# Case Study: An Antibody Fv on a Mixed Polar and Greasy Face of a PAS Domain

The target is a PAS domain-containing protein from Rhodospirillales; PAS domains are widespread sensory modules. The chemical problem is one of mixture. The site offers exposed greasy side chains, charged residues of both signs, and stretches of loop and strand whose backbone can be hydrogen-bonded. A binder must cover the greasy parts without leaving the charges unanswered.

Both the structures and the changes in binding described here are computed, not measured in a laboratory.

Target sequence: MIGEQPKGGIYNIDGDHPCEREHLLIDLAYDSSRFKDILSLWTSLRTENALPTKSDFSPHAFNRSALPYLILIDVEHDPLRFRYRLTGTMAESIQNANLTGHYVDDQEPIKLRDLLQTDLEELVRSKTPQHVRLTFTNIAGYPRRLQILRLPLSKNDQESPGEVDHILVVVQFESGE

Starting binder, an antibody Fv with heavy chain (HC) and light chain (LC): VH: EVKLHQSGAELVNPGASVKISCKAPGYTISSIATEWVKQRPGHGLEWIGEIFLFSDSINYNEKFKDKATFTADTSSNTAYMQLSSLTSDDSAVYYCAKTNFIYWGQGTTVTVSS VL: DIELTQSPSSMYASLGERVTITCKASQDIRKELNWFQQKPGKSPKTLIYHANKLADGVPSRFSGSGSGQDYSLIISSLEFEDMGIYYCLQLHGKVLTFGGGTKLELK

This is the structural model for those sequences.
């Protein structure tokens, strides 16, 4: 069995590469100047039968200071996969790398990959916002402590009404940068 | 310091069109939005408009809506502004900017000959 | 459109002086205001964003303040390389607008 590493199996990197995720109450996002306008907009557009669309998020509809901290994720179905479509300039410092065009399920380290994949799958299923704190060491070796707001979006096509096809992510770095 | 790269200076006849490109180097500058700015000598800086790829929106300053057209090529990370029906009033330096004007291009001088 | 009134239009100052340039908006712009420096023949350079945040590589003698309609750029101790034209920009409205500029000259 030399040289074989099963994916998602007994490969354990805890303790060597700490990665912690804390669920935060969504209502706490309204205390953030970066999150509150975007969350308020999303909430105002959400109906029982429809999610907000990507086009609802024009720069003048929320505080432009958030723009460098945005990430847009494409949601592919059958199979369910998540691909970085657009990343804000400050958001690229999360990994010290441009993730545009890359899939979440191909990210390193594996613990971060698994946490992100799990959370994004739950977002798609629940169609409700997420607010988390994430603490980890990135692939360039820099410590990261950040809050993340994630909002599901849909084209609301006649064939797939309310199906999540994009995820809007907003990042706030905490002190210790 | 990271700079956006714009296409070179243009010397053109009245009534012609010109297309100015704006390219971010590498992957360090987001393609979410591109801003366009005009500067004539003695007139300061004027916002022409923006293309915002996140929501697929284009916003023009009303003064320029019949003058400027914005496009983008996401595969090459390049934004474009076309100026049409050029007159001497269109002679200026044109800038692109990104990330809420944190990053600027070097400018493209357009000269409309008489 | 949101009007920005930038003052003064020009000024003279000596090395080491404290310089203040102001920008007044016609409505509350919620700190969505940037300050730029432009030297002859060069593109604008961002000094301050979001009213009071210092851009990377900008000397700490530059600072920004203000909220609501009233904003200021401050140079705590003027250096020779600070000569040039300064502009404010509001990013709050659907149409973005620049201030008229302030030419800063050595006394």
């Amino acid at each position: 069995m030399i040289g074989e590493q099963p994916k998602g199996g007994i490969y354990n990197i805890d303790g060597d590469h700490p990665c912690e995720r804390e669920h935060l109450l969504i209502d706490l996002a309204y205390d953030s100047s970066r999150f509150k306008d975007i969350l308020s907009l999303w909430t105002s557009l959400r109906t029982e039968n429809a999610l907000p669309t990507k086009s609802d998020f024009s720069p003048h509809a929320f505080n432009r200071s958030a723009l460098p901290y945005l990430i847009l994720i494409d949601v592919e179905h059958d199979p369910l996969r998540f691909r970085y479509r657009l990343t804000g300039t400050m958001a690229e410092s999360i990994q010290n790398a441009n993730l545009t065009g890359h899939y979440v399920d191909d990210q390193e380290p594996i613990k971060l990959r698994d946490l992100l994949q799990t959370d994004l799958e739950e977002l798609v299923r629940s169609k409700t916002p997420q607010h988390v704190r994430l603490t980890f060491t990135n692939i360039a070796g820099y410590p990261r402590r950040l809050q993340i707001l994630r909002l599901p979006l849909s084209k609301n096509d006649q064939e797939s009404p309310g199906e999540v096809d994009h995820i809007l992510v907003v990042v706030q770095f905490e002190s210790g940068e | 310091e990271v700079k956006l790269h714009q296409s070179g200076a243009e010397l053109v006849n009245p009534g012609a069109s010109v297309k100015i490109s704006c390219k971010a180097p590498g992957y360090t500058i987001s393609s979410i939005a591109t801003e366009w700015v005009k500067q004539r000598p003695g007139h300061g800086l004027e916002w022409i408009g923006e293309i915002f790829l996140f929501s697929d929106s284009i916003n023009y300053n009303e003064k320029f809506k019949d003058k400027a057209t914005f496009t983008a090529d996401t595969s090459s990370n390049t934004a474009y502004m076309q100026l049409s029906s050029l007159t001497s009033d269109d002679s200026a330096v044109y800038y692109c900017a990104k990330t809420n004007f944190i990053y600027w291009g070097q400018g493209t001088t357009v000269t409309v000959s008489s | 459109d949101i009007e920005l009134t930038q003052s003064p239009s020009s000024m003279y100052a000596s090395l080491g002086e404290r310089v203040t340039i102001t920008c007044k908006a016609s409505q509350d712009i919620r700190k969505e205001l940037n300050w730029f420096q432009q030297k002859p023949g060069k593109s604008p350079k961002t000094l301050i964003y979001h009213a009071n945040k210092l851009a990377d590589g900008v000397p700490s003698r530059f600072s920004g303040s203000g909220s609501g309609q009233d904003y200021s750029l401050i140079i705590s101790s003027l250096e020779f390389e600070d000569m040039g034209i300064y502009y404010c920009l509001q990013l709050h409205g659907k149409v973005l607008t620049f201030g008229g500029g302030t030419k800063l000259e050595l006394k």

Residues are numbered sequentially along each chain, not by an antibody scheme. In the starting model, HC E35 and E50 form salt bridges with target R64, and HC D56 pairs with target K54. HC F52 and F54 cover greasy target residues, among them P59, L67 and L72. HC S30 and Y103 meet the strand residue T89. On the light chain, R30 pairs with target D37, while L91 and L96 lie against R64.

## 1. LC positions 91 and 96

This variant carries two light-chain mutations, L to V at position 91 and L to F at position 96. Its affinity for the target, relative to the best design so far, is predicted to fall sharply. Both residues sit in CDR-L3, where each leucine packs on target R64 and the backbone of L91 also hydrogen-bonds to it. The model cannot place the variant reliably, so there are no new contacts to interpret. Valine is smaller than leucine and phenylalanine bulkier, so either may disturb the fit, but the pair does not show which matters. The starting design is kept.

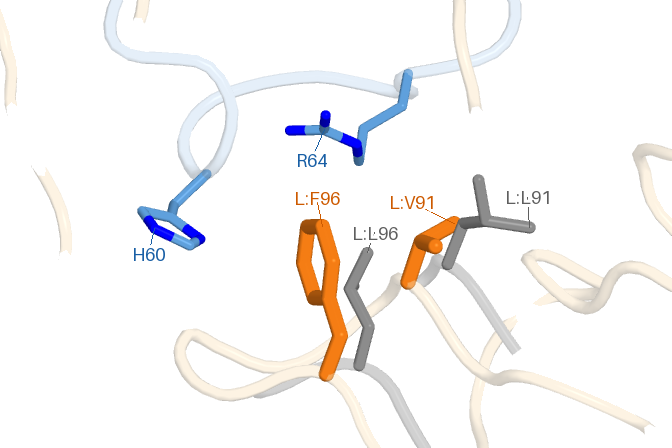
LC L91V and L96F in close-up, with the old side chains gray, the new ones orange, and target residues H60 and R64 blue. These views use one predicted model apiece and draw its polar contacts as dashes; some don't hold up in repeat predictions, and the text doesn't count them.

## 2. LC position 30

Here the mutation is R to K at position 30 of LC, in CDR-L1. Per the model, binding relative to the best design so far moves neither up nor down. R30 forms a salt bridge with target D37, whereas K30 holds no steady contact with the target. Elsewhere, HC F54 gains packing on target L70. Lysine keeps the positive charge, which may be enough near an acidic residue, though the contacts alone do not explain why the lost salt bridge costs so little. Arginine stays.

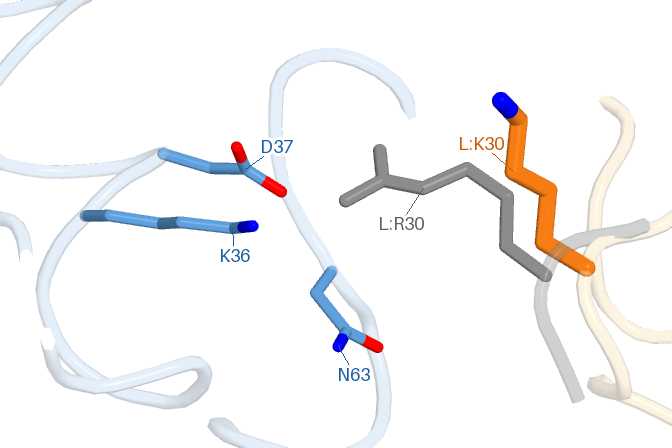
LC R30K in close-up, with target residues K36, D37 and N63.

## 3. HC position 103

The mutation is Y to M at position 103 of HC, in CDR-H3. The binder carrying it is predicted to be a much weaker hit than the best design so far. Y103 packs on target T89; M103 makes no steady contact. The backbone of HC S30 gains a hydrogen bond to target E92, but LC L91 no longer packs on R64. Methionine is greasy but lacks tyrosine's aromatic ring and hydroxyl, and that is a likely reason the contact with T89 disappears. Tyrosine stays.

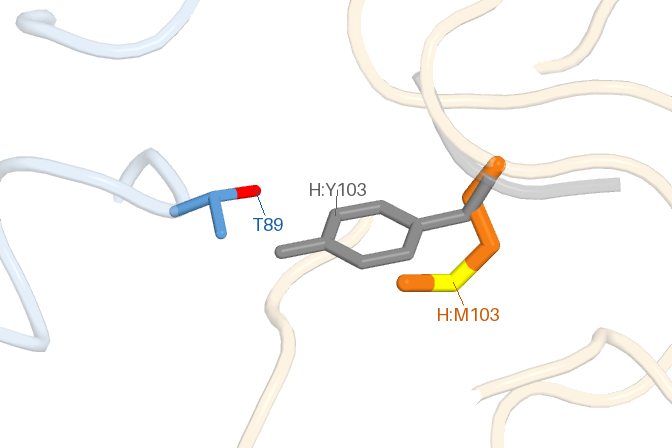
HC Y103M in close-up, with target residue T89.

## 4. HC position 52

In this variant, F becomes K at position 52 of HC, in CDR-H2. Predicted affinity falls far below that of the best design so far. F52 packs on target P59 and L67, a greasy patch. With lysine the model finds no reliable placement, so the new contacts are unknown. The probable reason is that a charged, flexible chain is a poor substitute for an aromatic ring against proline and leucine. Phenylalanine stays.

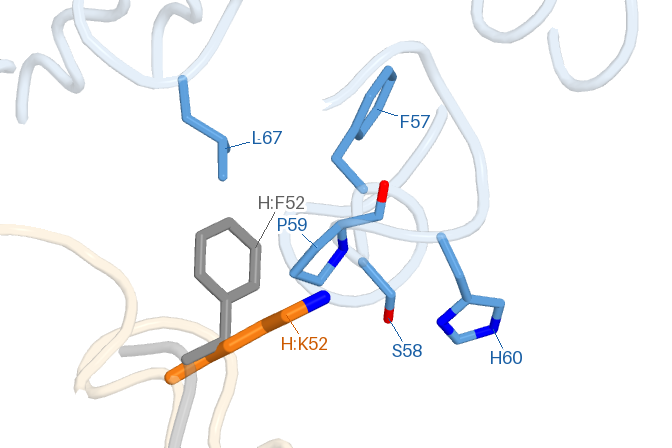
HC F52K in close-up, the variant laid onto the earlier design's pose, with target residues F57, S58, P59, H60 and L67.

## 5. HC position 52 with LC position 91

Two mutations come together: F to Y at position 52 of HC and L to F at position 91 of LC. Per the model, binding relative to the best design so far moves steeply downward. Again no dependable pose emerges, so the contacts cannot say what went wrong. Tyrosine retains the ring that covers P59 and L67, while phenylalanine puts a bulkier side chain beside R64. That makes position 91 a suspect, but the pair cannot prove it. Neither mutation is carried forward.

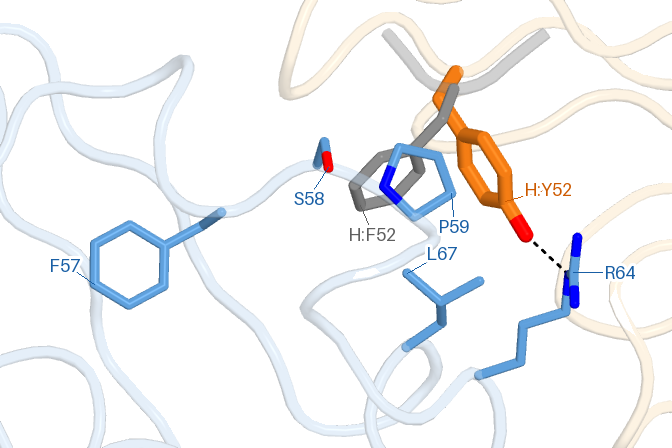
HC F52Y, from the variant that also carries LC L91F, in close-up with target residues F57, S58, P59, R64 and L67.

## 6. HC positions 33 and 52

This variant combines A to L at position 33 of HC, in CDR-H1, with F to Y at position 52 of HC. The binder is predicted to be a stronger hit than the best design so far. A33 had no steady contact with the target; L33 reaches P59, R64 and L67, though only lightly. Y52 still packs on P59 and L67, adds packing on F57 and S58, and its side chain hydrogen-bonds to the backbone of F57. HC F54 gives up its own packing on F57. An added hydroxyl on a retained ring plausibly suits a site that is both greasy and polar, but the gain belongs to the pair. Both mutations are carried forward.

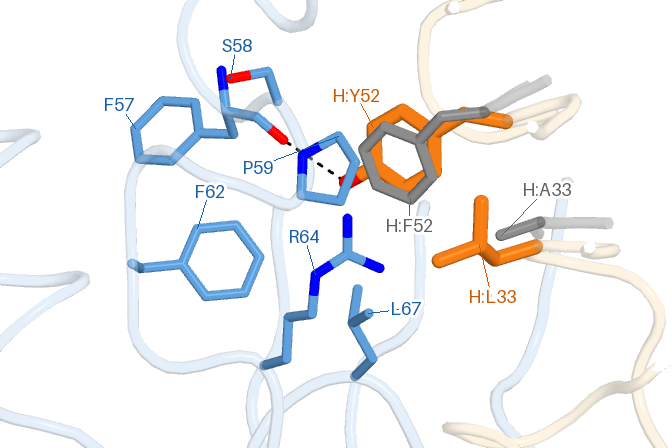
HC A33L and F52Y in close-up, with target residues F57, S58, P59, F62, R64 and L67.

## 7. LC position 91

Now L becomes E at position 91 of LC, alone. Affinity for the target is predicted to fall relative to the best design so far. E91 still packs on target R64, but the backbone hydrogen bond that L91 made there is gone. Nearby, LC E32 loses its contacts with N63 and LC H50 its packing on S65, while HC L33 gains packing on L67. An acid beside an arginine looks attractive on paper, yet it does not appear to repay these losses. Leucine stays.

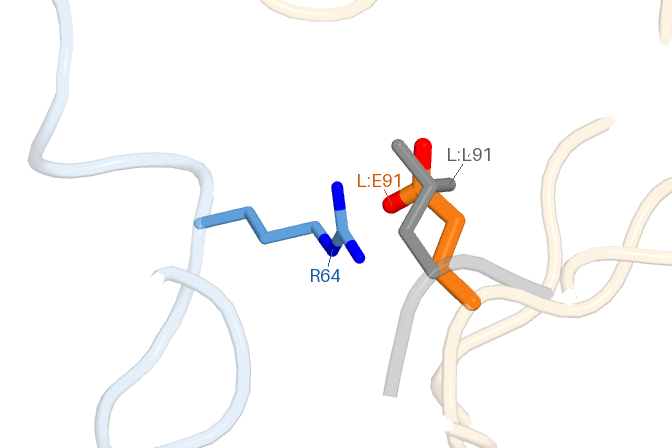
LC L91E in close-up, with target residue R64.

## 8. HC position 52

The mutation is Y to Q at position 52 of HC. Per the model, binding relative to the best design so far moves a long way downward. Y52 packs on F57, S58, P59 and L67 and bonds through its side chain to the backbone of F57. The glutamine variant has no trustworthy pose, so its contacts cannot be read. Glutamine is polar but has no ring, which suggests that polarity alone cannot replace the aromatic surface here. Tyrosine stays.

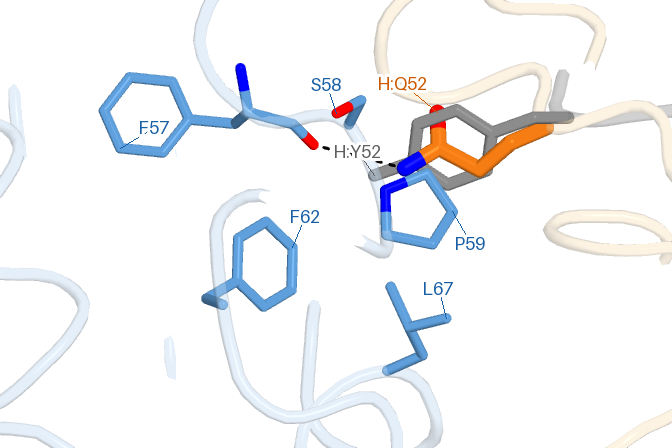
HC Y52Q in close-up, with target residues F57, S58, P59, F62 and L67.

## 9. HC position 27

Y becomes P at position 27 of HC, in CDR-H1. The resulting binder is predicted to be a stronger hit than the best design so far. Y27 packs on target A97 and N98; P27 has no such packing but makes a backbone hydrogen bond to N98. LC E32 loses a hydrogen bond to N63. One bond gained against packing and another bond lost does not clearly explain the improvement, and it is best left as unexplained. Proline is carried forward.

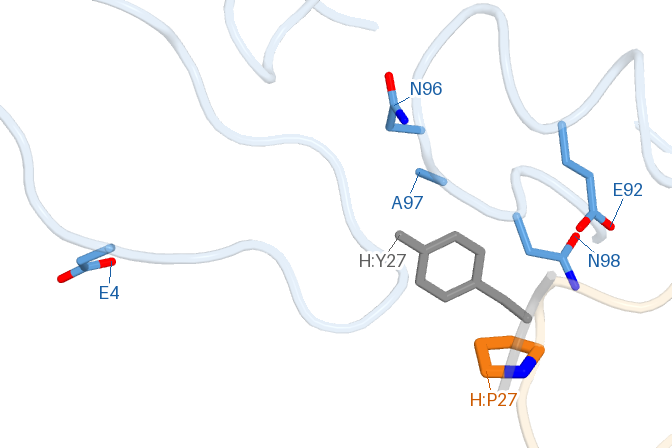
HC Y27P in close-up, with target residues E4, E92, N96, A97 and N98.

## 10. HC positions 28 and 99

Two heavy-chain mutations are made at once: T to I at position 28, in CDR-H1, and T to S at position 99, in CDR-H3. Predicted affinity drops far below that of the best design so far. I28 touches T89 and E92 as lightly as T28 did, and adds Q5. S99 keeps the hydrogen bond to T89 but loses the packing on P68 and T89, as might be expected of a smaller side chain. HC S30 also loses packing on G88 and T89, and Y52 on F57, despite new backbone bonds from HC I29 and S30 to E92. The two mutations cannot be judged separately. Both threonines stay.

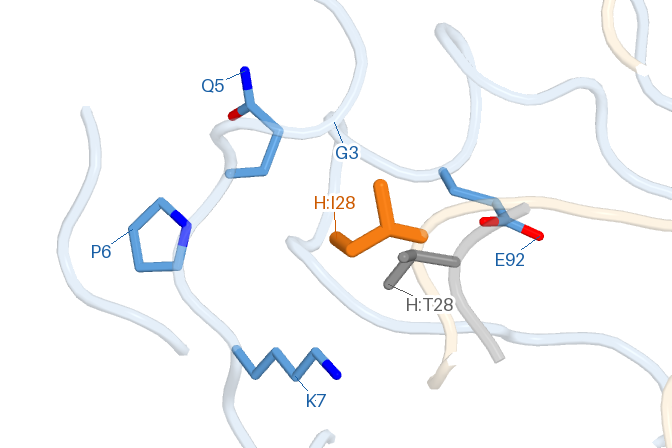
HC T28I, from the variant that also carries T99S, in close-up with target residues G3, Q5, P6, K7 and E92.

## 11. HC position 28

At position 28 of HC, T becomes S, this time alone. Per the model, binding relative to the best design so far moves downward. S28 grazes the same two target residues, T89 and E92. On the light chain, E32 gains a hydrogen bond to N63 while the backbone of R30 loses one to the same residue. Serine keeps the hydroxyl but is smaller by a methyl group, which may matter, though the contacts show little direct cause. Threonine stays.

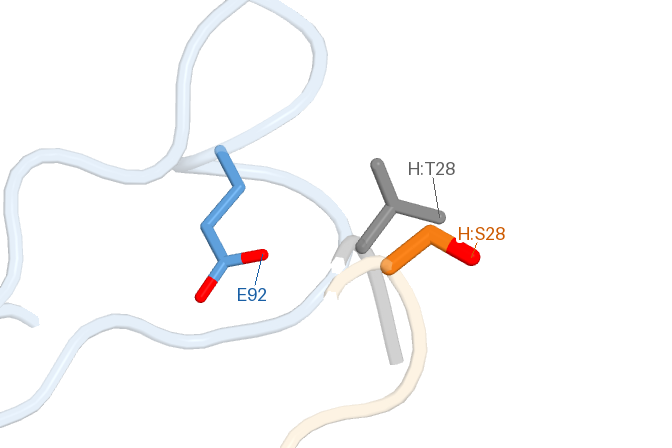
HC T28S in close-up, with target residue E92.

## 12. LC position 32

The mutation is E to Y at position 32 of LC, in CDR-L1. The binder is predicted to be a much weaker hit than the best design so far. E32 packs on target N63 and its side chain hydrogen-bonds to the backbone of R64. Y32 packs on H60 and A61 instead, and the whole binder settles differently. In the new pose HC E35 loses its salt bridge with R64, and HC S30 loses its side-chain bond to the backbone of T87, while HC P27 gains contacts with T89. The larger, uncharged tyrosine probably cannot occupy the glutamate's place. Glutamate stays.

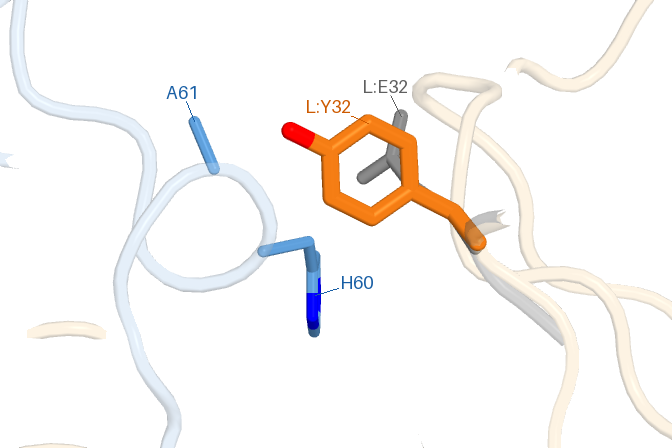
LC E32Y in close-up, the old binder laid onto the new pose, with target residues H60 and A61.

## 13. HC position 32

Here I becomes L at position 32 of HC, in CDR-H1. Affinity for the target is predicted to rise relative to the best design so far. I32 lightly touches target L67 and L86; L32 lightly touches L67, L70 and G88. The two side chains are equal in size and equally greasy, so the difference probably lies in shape, with leucine meeting a slightly different part of the greasy strand surface. Such faint contacts make this a tentative reading. Leucine is carried forward.

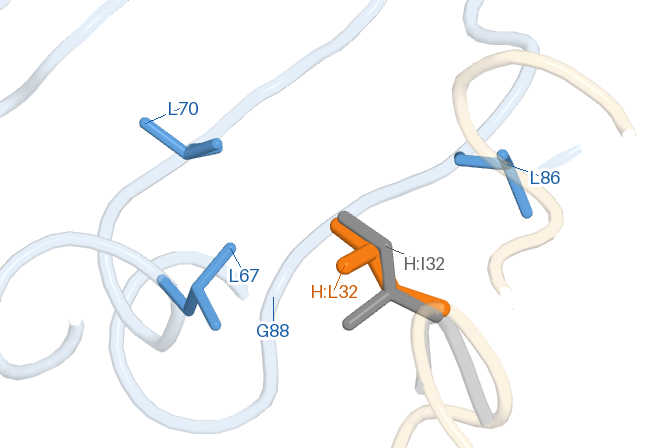
HC I32L in close-up, with target residues L67, L70, L86 and G88.

## 14. LC position 91

L becomes M at position 91 of LC. Per the model, binding stays level with the best design so far. M91 keeps both the packing on target R64 and the backbone hydrogen bond to it. Methionine is, like leucine, uncharged and greasy, which fits the unchanged prediction. Leucine stays.

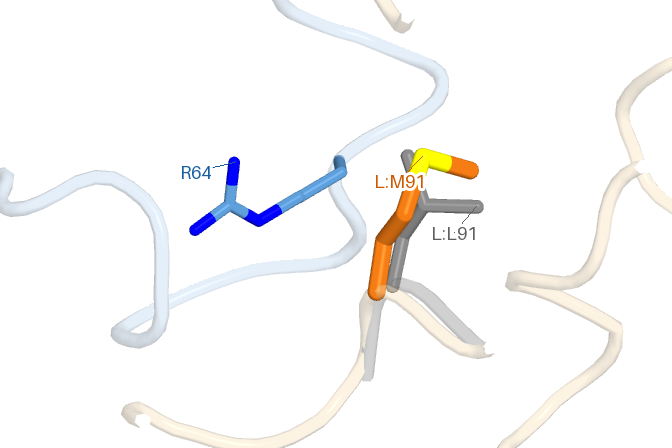
LC L91M in close-up, with target residue R64.

## The final design

The overall best is the design from the thirteenth variant. It differs from the start by four heavy-chain mutations, Y27P, I32L, A33L and F52Y, with the light chain unchanged. It is predicted to bind far better than the starting design.

Final binder: VH: EVKLHQSGAELVNPGASVKISCKAPGPTISSLLTEWVKQRPGHGLEWIGEIYLFSDSINYNEKFKDKATFTADTSSNTAYMQLSSLTSDDSAVYYCAKTNFIYWGQGTTVTVSS VL: DIELTQSPSSMYASLGERVTITCKASQDIRKELNWFQQKPGKSPKTLIYHANKLADGVPSRFSGSGSGQDYSLIISSLEFEDMGIYYCLQLHGKVLTFGGGTKLELK

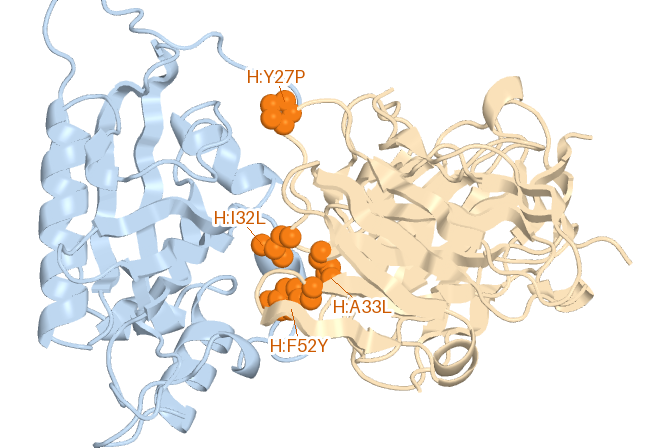
The whole final complex, target pale blue and binder pale orange, with the side chains that differ from the start shown as orange spheres.

## What this target wants from a binder

The predictions favor an aromatic residue at HC 52, against F57, P59 and L67. Lysine and glutamine there both fare far worse. Tyrosine is part of the best design, but its advantage over phenylalanine was seen only alongside A33L, and it failed when paired with LC L91F.

Against R64, the modelled interface relies on acids at HC 35 and HC 50, though neither was varied. LC 91, beside the same arginine, favors an uncharged, greasy chain: leucine and methionine are level, and glutamate is worse. Valine and phenylalanine appeared only in losing pairs, so they are doubtful rather than excluded. LC 32 favors glutamate over tyrosine.

Around T89, HC 103 favors tyrosine over methionine. HC 28 favors threonine over serine; isoleucine there, and serine at HC 99, were tested only together. At the greasy strands, HC 32 favors leucine over isoleucine, and leucine at HC 33 is promising but not isolated. Proline is favored over tyrosine at HC 27 for reasons the contacts leave open, and LC 30 tolerates either arginine or lysine.

What to avoid, on these predictions, is giving up the aromatic ring at HC 52 or HC 103, placing an acid at LC 91, and replacing the glutamate at LC 32 with a bulky ring.